The starting design is a 91-residue helical minibinder that sets helices 2 and 4 against a BON domain-containing protein from Sulfurovum. Every structure and outcome here is a computed view of the interface, not a laboratory measurement.

Target sequence: MGMVTGLCLHGCSDNRSVYRSVAKAGSASDIQDKLFTTQALRDMDIKVDTQNGKNILWGTVHTQKQKFLAGSVARSVEGSGIVVNRLVVE

Starting design: NAEAELEKVYDDAVKNIGDPDAFDELADKILNVLKAMKKSGGDSGSISELVDRIYDYLLQQIDERVDDPAERERLKQMAKGMREFWKDELQ

The binder's A27, M78, M82 and F85 gather around the target's F68, which projects from a helix. Binder F85 also lies against target K65, L69 and S72. Polar contacts flank this hydrophobic center. From the binder's helix 2, D21 forms a salt bridge with R86 in a target loop, D24 pairs with R75 and hydrogen-bonds to N85 on a strand, and D28 hydrogen-bonds to S72. From helix 4, D88 pairs with the target's K65.

Edits always name binder residues. Each trial modifies the running best, initially the starting design, and is compared with it.

## Trial 1: D21E, F23M, L31H

All three positions are in helix 2. D21 pairs with the target's R86, while F23 and L31 only graze its F68 and S72, respectively. Predicted binding under these edits is severely impaired.

The variant has no reliable placement on the target. A longer acid may misalign the salt bridge, or replacing two hydrophobic residues may unsettle the helix, but the effects cannot be separated.

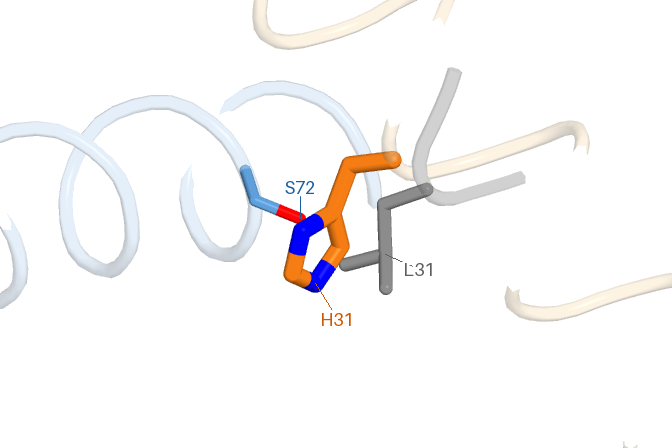
L31H near target S72, overlaid on the earlier pose, with old side chains gray, new ones orange and target residues blue. Dashes in these pictures mark polar contacts in a single prediction; the text goes by what most predictions agree on, which may be fewer bonds.

## Trial 2: A27P, F85W, E89Y

A27 in helix 2 rests against the target's F68. In helix 4, F85 spans target K65, F68, L69 and S72, and E89 brushes L69. Following these edits, the target is expected to be bound worse than by the running best.

The binder shifts. P27 still meets F68, but W85 misses S72 and Y89 makes no lasting contact. Binder D24 trades its salt bridge with R75 and its hydrogen bond to the N85 side chain for hydrogen bonds involving backbone, and binder E25 settles against R75. Proline distorts helices and tryptophan needs room, so either could cause the shift.

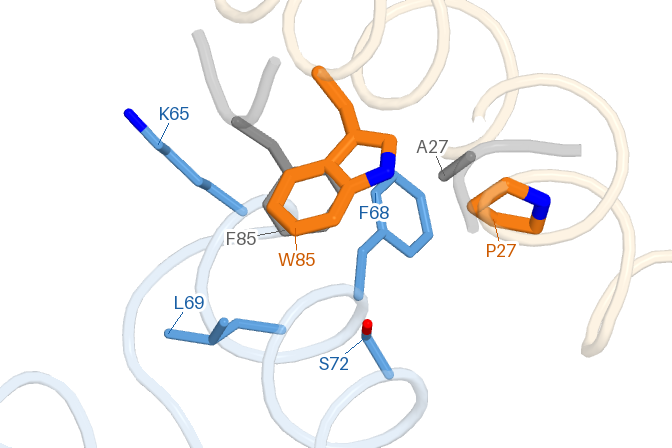
F85W and A27P with target K65, F68, L69 and S72.

## Trial 3: D28H

D28, in helix 2, touches and hydrogen-bonds to the target's S72. The D28H variant is predicted to associate with the target more readily than the running best.

Histidine keeps both interactions and also lies against the target's R75. Its ring probably helps by offering the arginine a broad surface while still supplying a polar partner for the serine. D28H is carried forward.

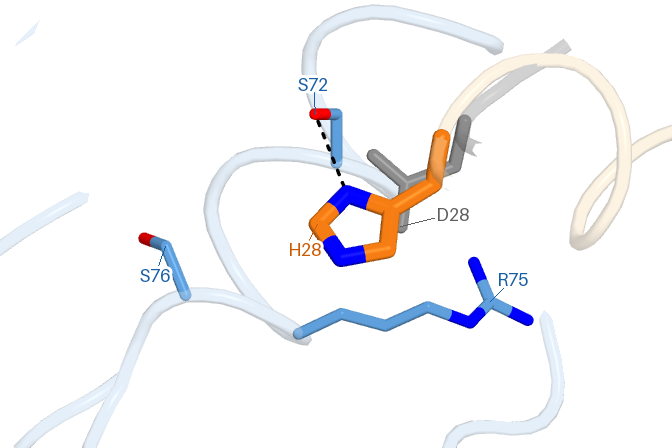
D28H with target S72, R75 and S76.

## Trial 4: E5R

E5 sits in helix 1, away from the interface. Next to the running best, the E5R variant is predicted to bind about equally well.

R5 does not engage the target either, which likely explains why reversing the charge matters so little. The edit is not kept.

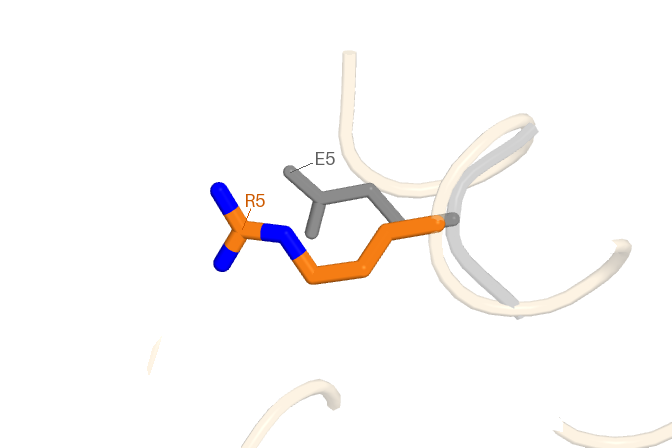
E5R, with no target residue close enough to draw.

## Trial 5: D24W, G81Y, E89D

D24 in helix 2 links the target's R75 and N85. In helix 4, G81 skims target Q64, K65 and F68, and E89 lightly touches L69. With these edits present, the binder's modelled hold loosens sharply.

No dependable pose emerges. Tryptophan cannot form the salt bridge, and tyrosine adds a large ring where glycine lets the helices approach closely. Either is a plausible cause, and the shorter acid at 89 may contribute.

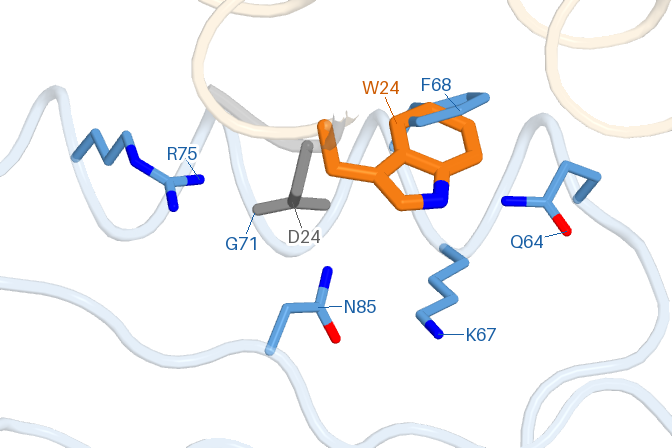
D24W overlaid on the earlier pose, among target Q64, K67, F68, G71, R75 and N85.

## Trial 6: D88N

D88, in helix 4, lies along the target's K65 and forms a salt bridge with it. With D88N in place, predicted binding is far weaker than for the running best.

The binder adopts a different pose, in which N88 merely grazes the target's T38. Asparagine is nearly the size of aspartate but neutral, so this single edit suggests that the charge pairing with K65 helps fix the binder's orientation.

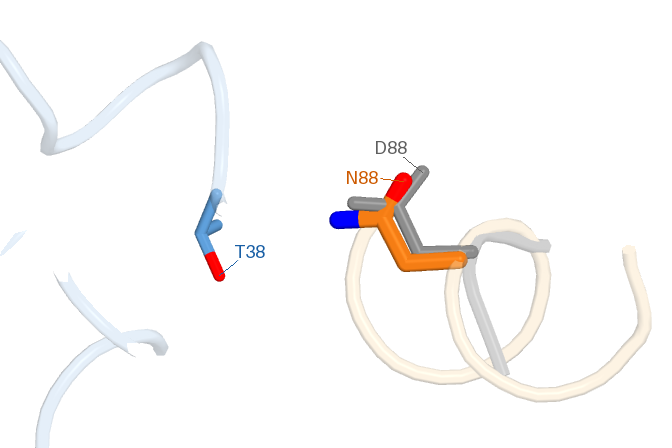
D88N near target T38, with the old binder overlaid on the new pose.

## Trial 7: S44V

S44 belongs to helix 3 and has no regular partner on the target. Predicted binding under S44V is essentially preserved.

Valine finds no partner either, so its added hydrophobic surface presumably has nothing on the target to cover. The running best keeps its serine.

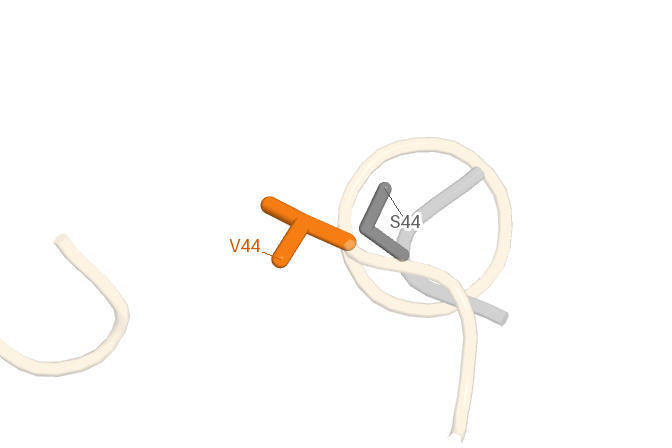
S44V, with no target residue within drawing range.

## Trial 8: E25K, G81Y, E89Y

All three residues make glancing contacts: E25 in helix 2 with the target's R75, G81 with its Q64, K65 and F68, and E89 with its L69. Following these edits, the target is expected to be bound far worse than by the running best.

The complex cannot be modelled with confidence. Lysine at 25 may repel R75. G81Y also appears in trial 5, which hints at too little room for a ring there, although neither trial isolates it.

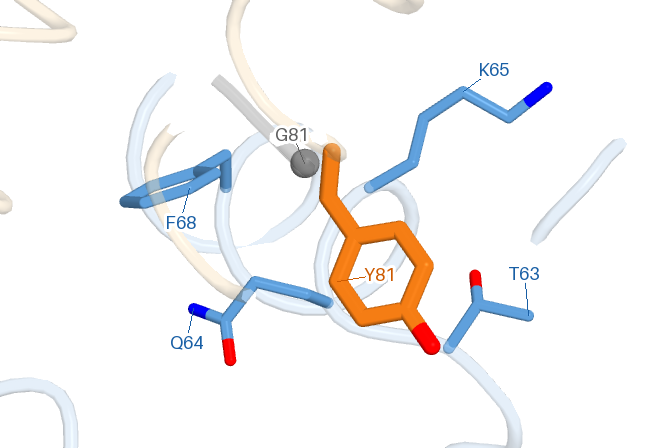
G81Y overlaid on the earlier pose, facing target T63, Q64, K65 and F68.

## Trial 9: H28D, F85W, E89L

H28 contacts the target's S72 and R75, F85 covers its helix from K65 to S72, and E89 just reaches L69. This variant is predicted to associate much less readily than the running best.

Its position on the target is uncertain. H28D presumably surrenders the gain of trial 3, but the starting design docks with that aspartate, so F85W, E89L or both probably add to the loss.

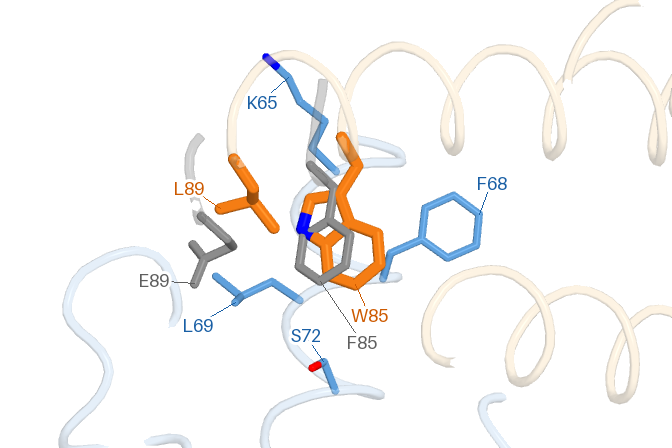
F85W and E89L with target K65, F68, L69 and S72.

## Trial 10: D24E, H28E, F85W

D24 bonds with the target's R75 and N85, H28 meets its S72 and R75, and F85 rests on its K65, F68, L69 and S72. Next to the running best, this variant is predicted to bind far worse.

No convincing arrangement is found. Glutamate at 24 keeps the charge but may overreach its partners, and glutamate at 28 lacks the histidine ring. All three variants containing F85W lose ground, consistent with crowding, though it never appears alone.

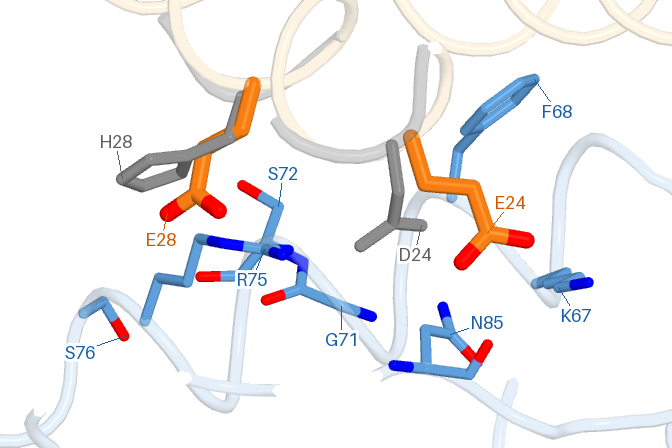
D24E and H28E overlaid on the earlier pose, near target F68, S72, R75 and N85.

## Trial 11: Q77R

Q77, in helix 4, makes marginal contact with the target's Q64. With Q77R present, the modelled hold on the target stays about the same.

Arginine touches Q64 just as lightly, so this rim position seems to contribute little with either side chain. The edit is not adopted.

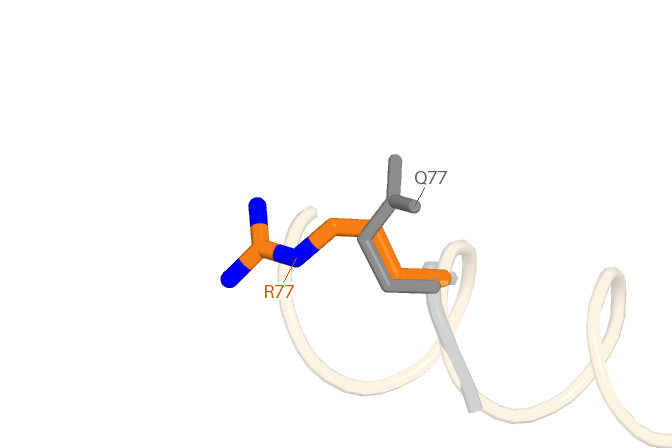
Q77R, with no target residue near enough to show.

## Trial 12: D24Y

D24 forms a salt bridge with the target's R75 while touching and hydrogen-bonding to its N85. With D24Y in place, predicted binding is far weaker than for the running best.

This edit alone leaves the binder without a trustworthy pose. A small acid apparently suits the spot where the target's helix and strand meet. Tyrosine and tryptophan remove the charge and add bulk, while the result with glutamate, though confounded, suggests that length matters too.

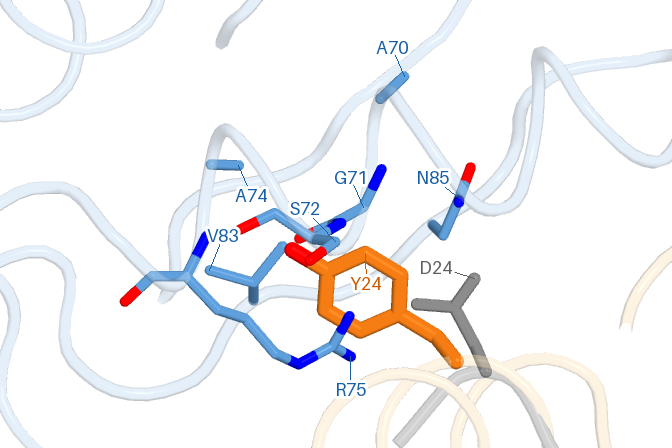
D24Y overlaid on the earlier pose, near target G71, A74, R75, V83 and N85.

## Trial 13: K8A, V9L

K8 and V9 are neighbors in helix 1, and neither engages the target. Predicted binding under these edits is improved.

A8 and L9 also stay clear of the target, so contacts do not explain the gain. Both residue types favor helices and might steady the binder's fold. The pair is carried forward alongside D28H.

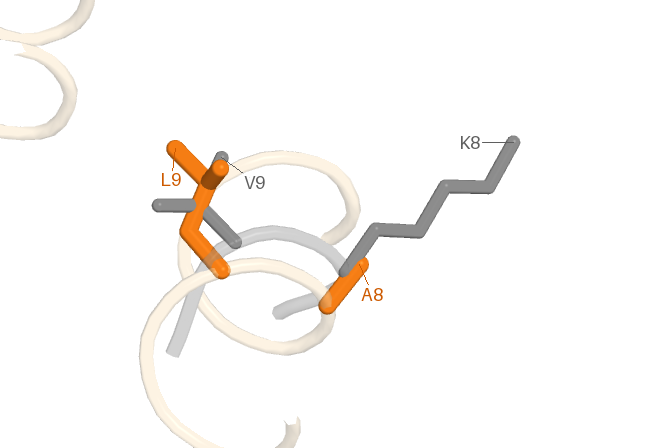
K8A and V9L, with no target residue close enough to draw.

## Trial 14: F23W, E25I, F85M

In helix 2, F23 skims the target's F68 and E25 its R75. In helix 4, F85 lies across target K65, F68, L69 and S72. Following these edits, the target is expected to be bound better than by the running best.

W23 and I25 remain just as peripheral. M85 concentrates on the hydrophobic F68 and L69, and binder D88 keeps its salt bridge to K65 but no longer lies snugly against it. Flexible methionine may fit better than a rigid ring, or the other edits may support helix 2. No edit can be credited alone, and all three are carried forward.

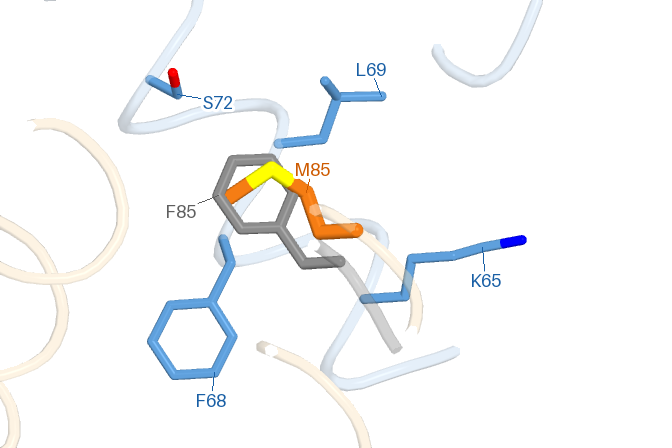
F85M with target K65, F68, L69 and S72.

## Trial 15: D24Y, M78L, E89G

D24 ties together the target's R75 and N85. In helix 4, M78 presses against target F68, and E89 now rests on L69. This variant is predicted to associate far less readily than the running best.

The binder has no well-defined placement. D24Y does as much by itself in trial 12 and could account for the result, so little can be concluded about M78L or E89G.

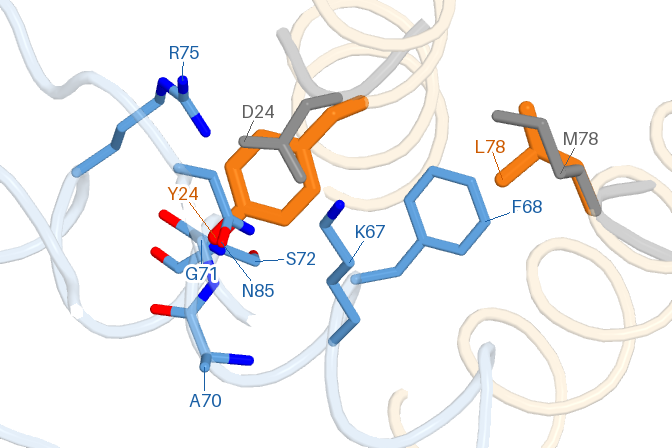
D24Y and M78L overlaid on the earlier pose, near target F68, R75 and N85.

## Trial 16: M82E, E84G

Both positions are in helix 4, where M82 contacts the target's F68 and E84 lies against its K65. Next to the running best, this variant is predicted to bind far worse.

No credible docking remains. M82E puts a charge into the hydrophobic center, while E84G removes an acid beside a lysine and may loosen the helix. Either could be responsible.

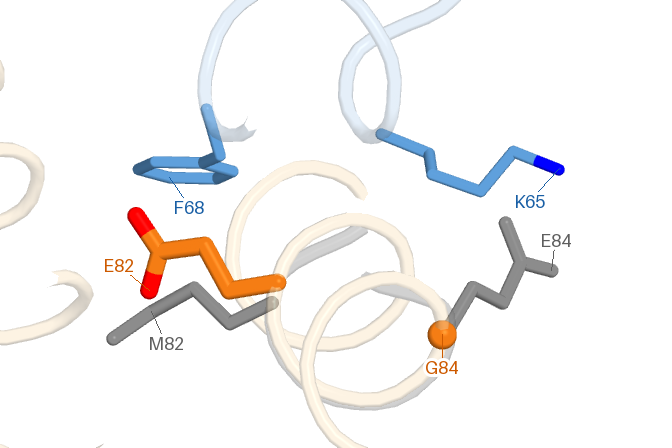
M82E and E84G overlaid on the earlier pose, with target K65 and F68.

## What the target wants

The overall best comes from trial 14 and carries K8A, V9L, F23W, E25I, D28H and F85M. Its interface is modelled confidently, and it is predicted to bind far better than the starting design.

Final design: NAEAELEALYDDAVKNIGDPDAWDILAHKILNVLKAMKKSGGDSGSISELVDRIYDYLLQQIDERVDDPAERERLKQMAKGMREMWKDELQ

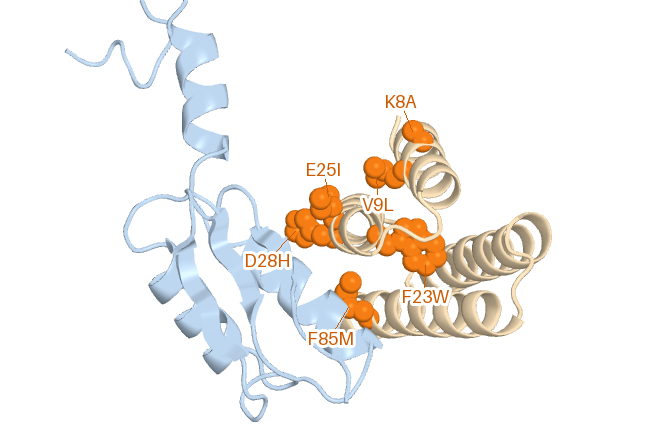
The final complex, with the target pale blue, the binder pale orange and side chains that differ from the start as orange spheres.

The predictions favor a hydrophobic center framed by well-placed acids. The binder's small A27 and flexible M78, M82 and M85 surround the target's F68, with M85 and the side chain of E89 also covering L69. Aspartate at binder position 24 serves target R75 and N85, and aspartate at 88 serves K65; single edits support both choices. Binder D21 pairs with R86 and E84 lies against K65, though neither is tested alone. At binder position 28, histidine is preferred to aspartate, hydrogen-bonding to the side chain and backbone of S72 while contacting R75.

The clearest things to avoid are a bulky aromatic at binder position 24 and loss of the charge at 88. Combined edits also caution, less firmly, against proline at 27, tyrosine at 81, a charge at 82 and tryptophan at 85.